# Substitutions in a minibinder against an RNase H family protein

The target was an RNase H family protein from Clostridium scindens.

Target sequence: MYEIHIFTSVDSANTRKSKKTYQYRLTWKKEVREGTGEIEGTLHEATLQALVEAMRRINQSCKIHIHSGDRYVLNMIDSQLDRWAGNGFRTAKGEPVQSKGLWEELWRLAKGQLIITEKGE

Starting binder sequence: QNSDRFEVDKAELARFSEDDRDHLEFVIQKMNRYEGDPNDPEAQREFYSPVAKEVPAMSPEARKFLIRLIRRSKNFRAFADLIELLQ

Predicted starting complex, target first:
């Protein structure tokens, strides 16, 4: 499988909804692809948007290393994402998970990929 | 680690090529993280579609290893269609 590294960053650590600028970089071998955007959202929504946009540029099954300072998002990818997909993206109380639409899209993009989260690289 | 349903010693993977190891790790990750209803056809299709696409790239030895791993598990019924595909 091709080995791809995705790096994300957000211009603010503020977790409350506000204007955020996010960036991502994909690297494989000597190739680099980058993107940036803006979102009115939480820190985690900005991280998710960056990941979704990065993963949309991948057109085959790969081994993907995700590097992000957003440890909450990385933890949810490892521990919750597939469980949410199996239960309709609902909390234990039966309510839709926060930012459900972004998590659903990330799952659709990630299910065909070998995902490795890099916490503390 | 939710090391759980399909435990594989890294040493058991060392004899495979890097590409076979990546494919084995891919399939094992998806099997270990699959938490959908095994009797729900839509959930099964969502799981099998990306996995099935990668099977032709796997060596016969990697396929046999994966079949043996699945057959030893208590969840082998959930992956019966995958066993047929690997053969």
């Amino acid at each position: 499988m091709y080995e791809i590294h995705i790096f994300t960053s957000v211009d603010s650590a503020n977790t409350r909804k506000s204007k955020k600028t996010y960036q991502y970089r994909l690297t494989w071998k000597k190739e680099v692809r980058e993107g940036t955007g803006e979102i009115e959202g939480t820190l985690h929504e900005a991280t998710l948007q960056a990941l979704v946009e990065a993963m949309r540029r991948i057109n085959q099954s790969c081994k993907i290393h995700i590097h992000s300072g957003d440890r909450y998002v990385l933890n949810m990818i490892d521990s919750q994402l597939d469980r949410w997909a199996g239960n309709g993206f609902r909390t234990a109380k039966g309510e839709p998970v926060q930012s459900k639409g972004l998590w659903e899209e990330l799952w659709r993009l990630a299910k065909g990929q070998l995902i490795i989260t890099e916490k503390g690289e | 680690q939710n090391s759980d349903r399909f435990e594989v010693d890294k040493a058991e993977l060392a004899r495979f090529s890097e590409d076979d190891r990546d494919h084995l790790e891919f399939v094992i990750q998806k099997m270990n993280r699959y938490e959908g209803d095994p009797n729900d056809p839509e959930a099964q299709r969502e799981f099998y579609s990306p996995v099935a696409k990668e099977v032709p790239a796997m060596s016969p030895e990697a396929r046999k290893f994966l079949i043996r791993l699945i057959r030893r598990s208590k969840n082998f019924r959930a992956f019966a269609d995958l066993i047929e595909l690997l053969q």

All structures and binding outcomes described here were predicted by computer, and none came from an assay.

Mutant 1. Changing the binder's Phe26 to Tyr and Glu35 to Tyr sharply lowered predicted affinity. Phe26, in helix 2, had nestled against target Met1, Gly112, Gln113 and Leu114, while the loop residue Glu35 had rested on target Arg83. A hydroxyl at position 26 may have been costly to bury, but the mutant could not be placed reliably on the target. The starting design remained the running best.

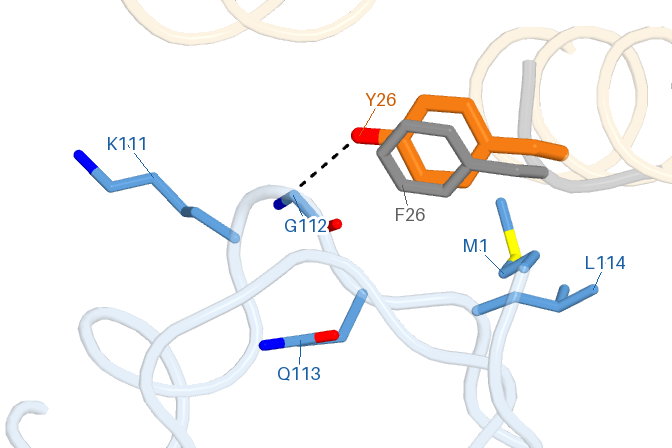
Phe26 to Tyr, with the old side chain gray, the new one orange, and target Met1 and Lys111 to Leu114 blue. Dashes in these pictures mark polar contacts in a single prediction; the text follows the consensus of the predictions, so the two can differ.

Mutant 2. In predicted binding, the mutant with Asp19 to Val, Phe26 to His and Arg33 to Gln was badly impaired. On helix 2, Asp19 had hydrogen-bonded to the backbone of target Met1, and Arg33 had formed a salt bridge with target Asp78. Losing both charges and making the ring at 26 more polar could each have hurt, though no dependable complex emerged to show how.

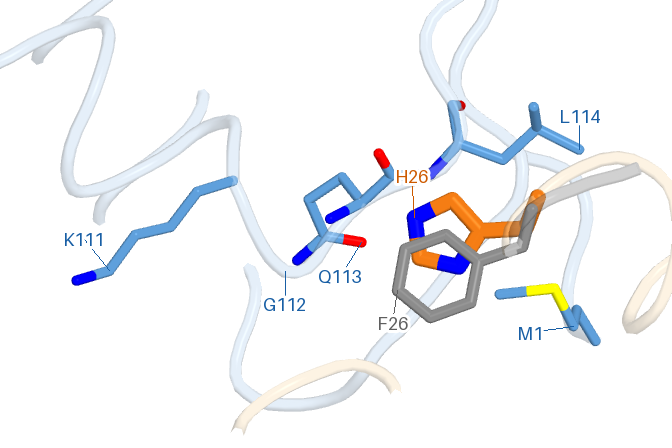
Phe26 to His, overlaid on the earlier pose, near target Met1, Gly112 and Leu114.

Mutant 3. After Gln29 to Asn, Glu35 to Tyr and Glu54 to Gln, computed binding was greatly reduced. Gln29, in helix 2, had touched target Leu114 and hydrogen-bonded to the Ile115 backbone, and Glu54, in helix 3, had hydrogen-bonded to target Ser61. The shorter Asn perhaps could not reach that backbone, but the new contacts were uncertain.

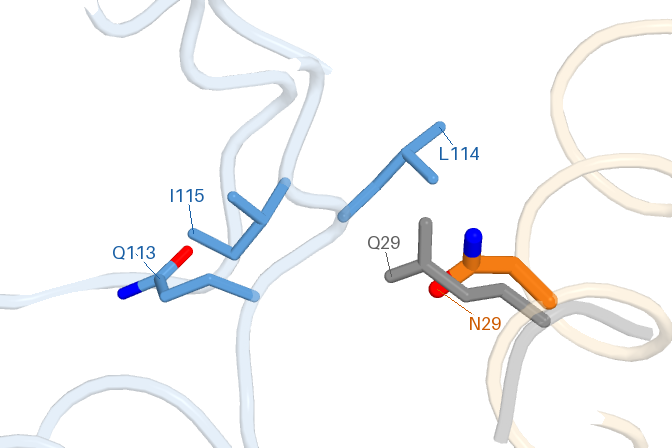
Gln29 to Asn beside target Gln113, Leu114 and Ile115.

Mutant 4. Together, Asp19 to Lys, Phe26 to Ile and Lys30 to Pro cut modelled affinity steeply. Lys30 had hydrogen-bonded to the target backbone at Ala110 and Gln113. Proline cannot donate such bonds and tends to break helices, so it may have disrupted helix 2, although its effect was not isolated. No convincing binding position was found.

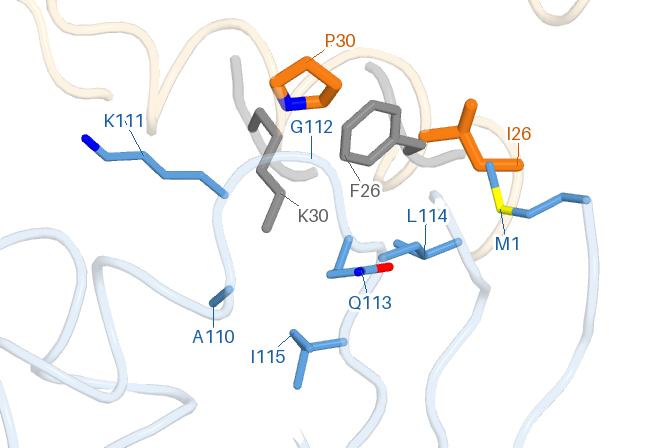
Phe26 to Ile and Lys30 to Pro, with target Met1 and Ala110 to Ile115.

Mutant 5. The mutant carrying Lys30 to Thr and Arg33 to His was predicted to bind far more weakly, and its placement was unresolved. Two long, positive side chains had become shorter and largely neutral. That plausibly cost the bonds from Lys30 to the target backbone and the pairing of Arg33 with target Asp78.

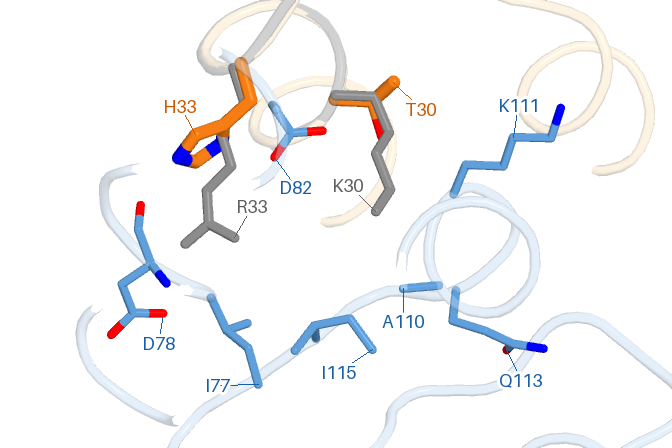
Arg33 to His and Lys30 to Thr, superimposed on the earlier pose, with target Asp78, Asp82, Ala110 and Gln113.

Mutant 6. With Asp22 to Asn and Phe26 to Tyr, expected binding fell a long way. Asp22, in helix 2, had touched target Met1 and formed a salt bridge with target Lys63, which neutral Asn could not retain. Both mutants containing Tyr26 had now lacked a credible pose, but neither had tested it alone.

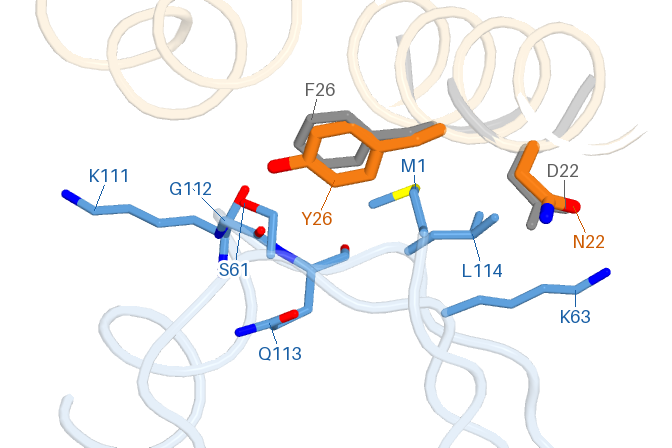
Phe26 to Tyr and Asp22 to Asn, laid over the earlier pose, near target Met1, Lys63 and Leu114.

Mutant 7. Changing Phe26 to Leu and Lys30 to Arg greatly lowered predicted affinity. Both substitutions were conservative, keeping a hydrophobic group at 26 and a positive charge at 30. The broader tip of Arg may have fitted poorly where Lys had met the target backbone, though without a trustworthy complex this remained a guess.

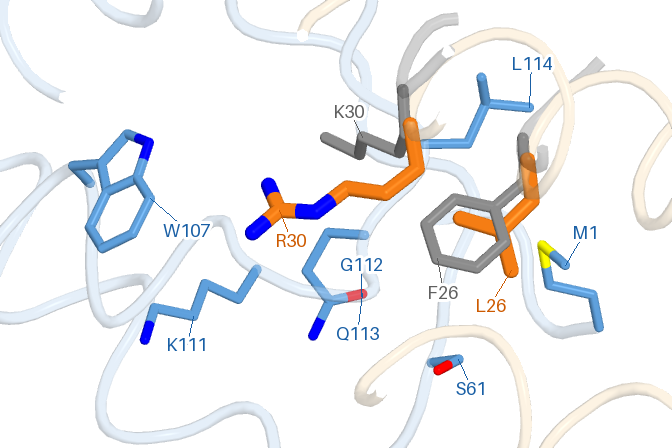
Phe26 to Leu and Lys30 to Arg, with target Met1, Trp107 and Lys111 to Leu114.

Mutant 8. The Asp22 to Pro and Glu25 to Thr mutant was severely impaired in computed binding and had no well-defined pose. Both helix 2 acids had formed salt bridges with target Lys63, and Glu25 had also lain against target Leu114. The substitutions removed both charges, and proline probably strained the helix too.

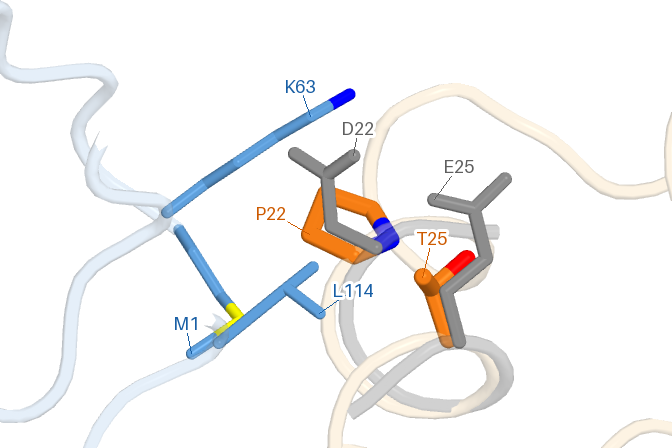
Desplayed on the earlier pose are Asp22 to Pro and Glu25 to Thr, with target Met1, Lys63 and Leu114.

Mutant 9. Following Phe26 to Met, Glu46 to Arg and Pro50 to Glu, modelled binding was much weaker. In helix 3, Glu46 had touched target Trp107 and paired with target Lys111, while Pro50 had sat against that lysine and Gly112. Reversing the charge at 46 could have repelled the lysine, but the docking was too uncertain to confirm this.

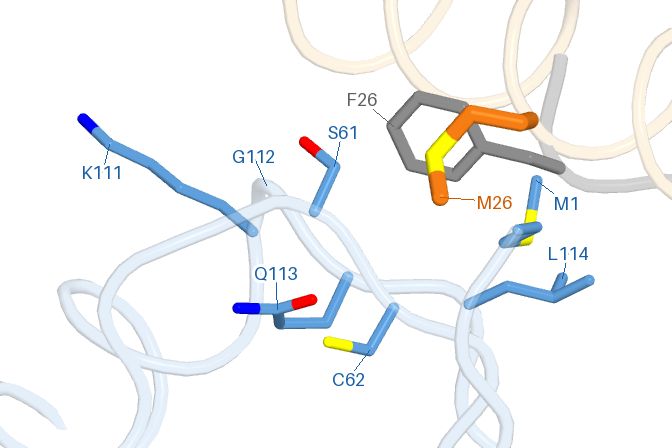
Phe26 to Met among target Met1, Ser61, Gly112 and Leu114.

Mutant 10. Combining Gln29 to Met, Lys30 to Asp and Glu35 to Gln drove predicted affinity far down, leaving no reliable arrangement of the partners. Gln29 and Lys30 had both hydrogen-bonded to the target backbone. Neither Met nor Asp normally offers a side-chain donor, which may explain the loss.

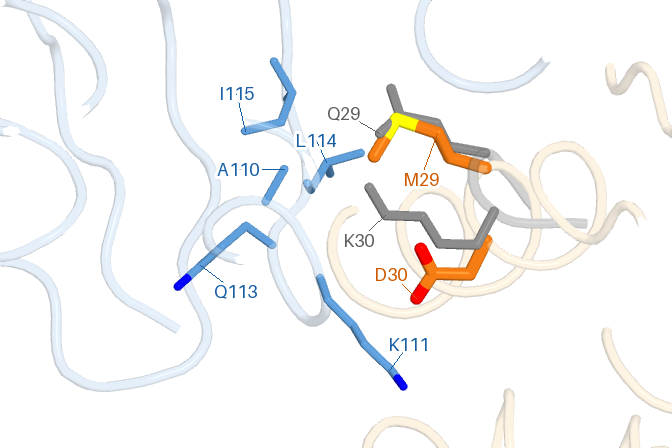
Gln29 to Met and Lys30 to Asp beside target Ala110, Gln113 and Ile115.

Mutant 11. The mutant with Arg33 to Ser and Pro50 to Asn fared far worse in predicted binding. Ser could not replace the salt bridge to target Asp78, and polar Asn may have suited target Lys111 and Gly112 less than the compact proline ring had. The new interface could not be modelled with confidence.

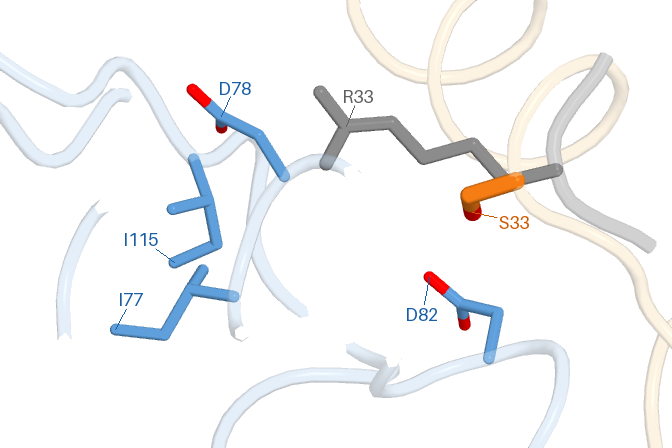
Arg33 to Ser, overlaid on the earlier pose, with target Asp78 and Asp82.

Mutant 12. After His23 to Tyr, Glu46 to Tyr and Glu54 to Lys, computed binding dropped sharply below that of the starting design, still the running best. His23, in helix 2, had leaned on target Met1. Its replacement was bulkier, and the acids that had bonded to target Lys111 and Ser61 were gone. With the pose unsettled, no single cause stood out.

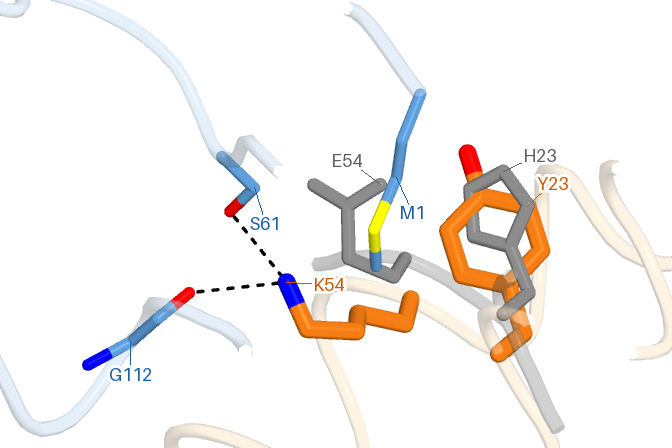
Glu54 to Lys and His23 to Tyr, with target Met1, Ser61 and Gly112.

Mutant 13. Changing His23 to Leu, Phe26 to Leu and Lys30 to Asn raised predicted affinity, and the binder shifted on the target. Leu23 only grazed target Met1, while Leu26 kept the packing against target Met1, Gln113 and Leu114 but left Gly112. Asn30 now touched that glycine and hydrogen-bonded to the target backbone at Gly112 and Gln113. Binder Arg33 gained packing and a backbone hydrogen bond at target Ala110, a former partner of Lys30. Binder Asp22 moved its packing from target Met1 to Lys63, while binder Asp19 lost its hydrogen bond and Glu25 its salt bridge. Since Leu26 had also appeared in mutant 7, its value seemed to depend on its neighbours. All three substitutions were carried into the new running best.

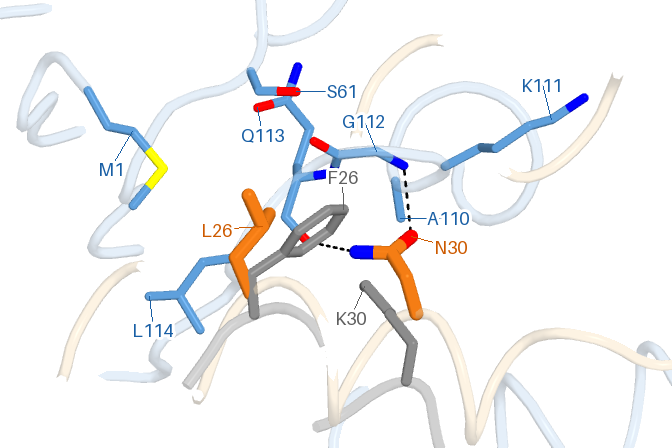
Phe26 to Leu and Lys30 to Asn, with target Met1 and Ala110 to Leu114.

Mutant 14. In modelled binding, the mutant with Leu23 to Asn, Glu25 to Tyr and Leu26 to Ile was far poorer than the running best. Asn23 still brushed target Met1, Tyr25 still lay on target Leu114, and Ile26 kept the partners of Leu26. Binder Val51 even gained contact with target Gly112. The contacts did not explain the loss, and the mutant was dropped.

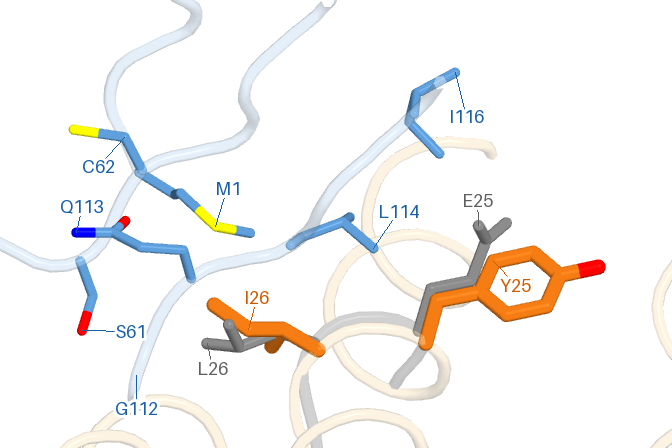
Leu26 to Ile and Glu25 to Tyr near target Met1, Gln113, Leu114 and Ile116.

Mutant 15. With Glu54 to Gln and Asp81 to Glu, predicted binding improved. Glu54 had rested on target Ser61, whereas Gln54 only skimmed it and Met1. Position 81, in helix 5, had no steady target contact before or after. The contacts offered no clear reason for the gain, and neither substitution could be credited alone. Both joined the running best.

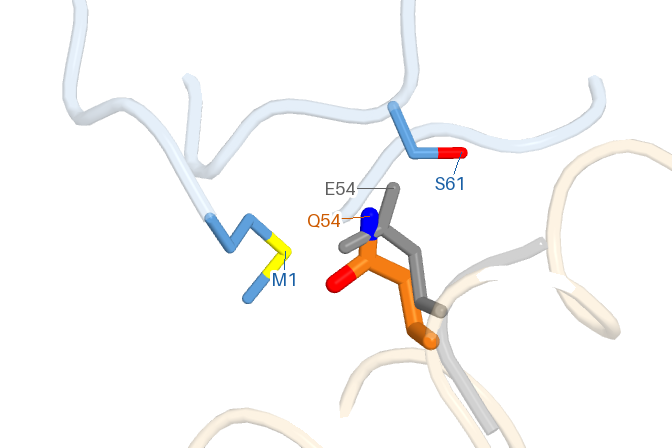
Glu54 to Gln beside target Met1 and Ser61.

Mutant 16. Introducing Ser3 to Tyr, Asp37 to Val and Ala43 to Tyr lowered expected affinity. None of these positions had steadily touched the target, and Tyr3, in a loop, still did not. Val37, in another loop, reached target Ala85 and Trp107, and Tyr43, in helix 3, met target Lys111. However, binder Phe47 lost that lysine, Leu26 lost target Met1, and binder Glu18 came near the like-charged target Glu3. These costs may have outweighed the added packing, and the running best stood.

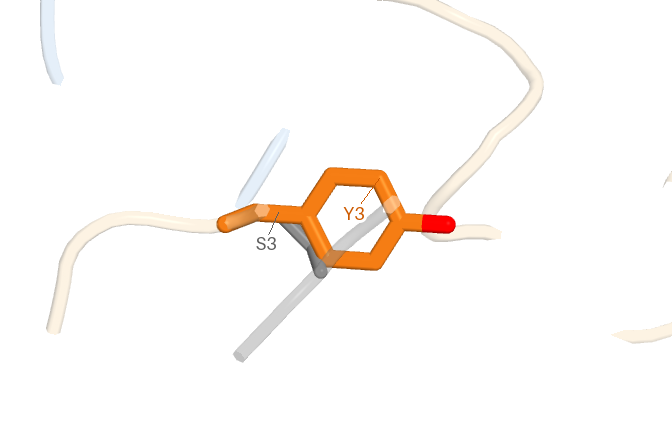
Ser3 to Tyr, with no target residue close enough to be drawn.

The best design overall was mutant 15, which carried His23 to Leu, Phe26 to Leu, Lys30 to Asn, Glu54 to Gln and Asp81 to Glu. Its interface was modelled confidently, and its predicted binding was far better than that of the starting design.

Final binder sequence: QNSDRFEVDKAELARFSEDDRDLLELVIQNMNRYEGDPNDPEAQREFYSPVAKQVPAMSPEARKFLIRLIRRSKNFRAFAELIELLQ

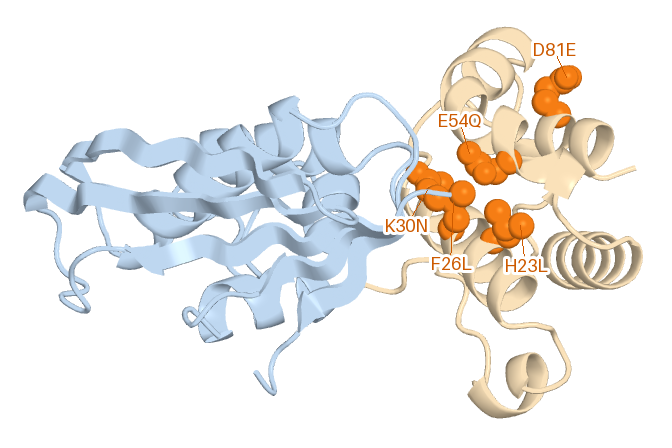
The whole final complex, with the target pale blue, the binder pale orange and the side chains that differ from the start as orange spheres.

The predictions favored a binder that laid helix 2 along target Ala110 to Ile115, combining hydrophobic packing with hydrogen bonds to the backbone. Binder Leu26 supplied a nonpolar side chain against target Met1 and Leu114, and succeeded in the company of Leu23 and Asn30. The binder's hydrogen bonds came from a long amide at 29, a short amide at 30 and Arg at 33, while an acid at 22 paired with target Lys63 and Glu25 covered target Leu114. From helix 3, Phe47 lay against target Lys111 and the Pro50 backbone hydrogen-bonded to target Ser61.

The predictions disfavored combinations that put proline in helix 2, removed the charge at 22 or 33, replaced Gln29, or placed Tyr, His, Ile or Met at 26. Because every mutant carried several substitutions, these warnings applied to combinations more firmly than to single residues. Extra contacts alone did not ensure stronger predicted binding.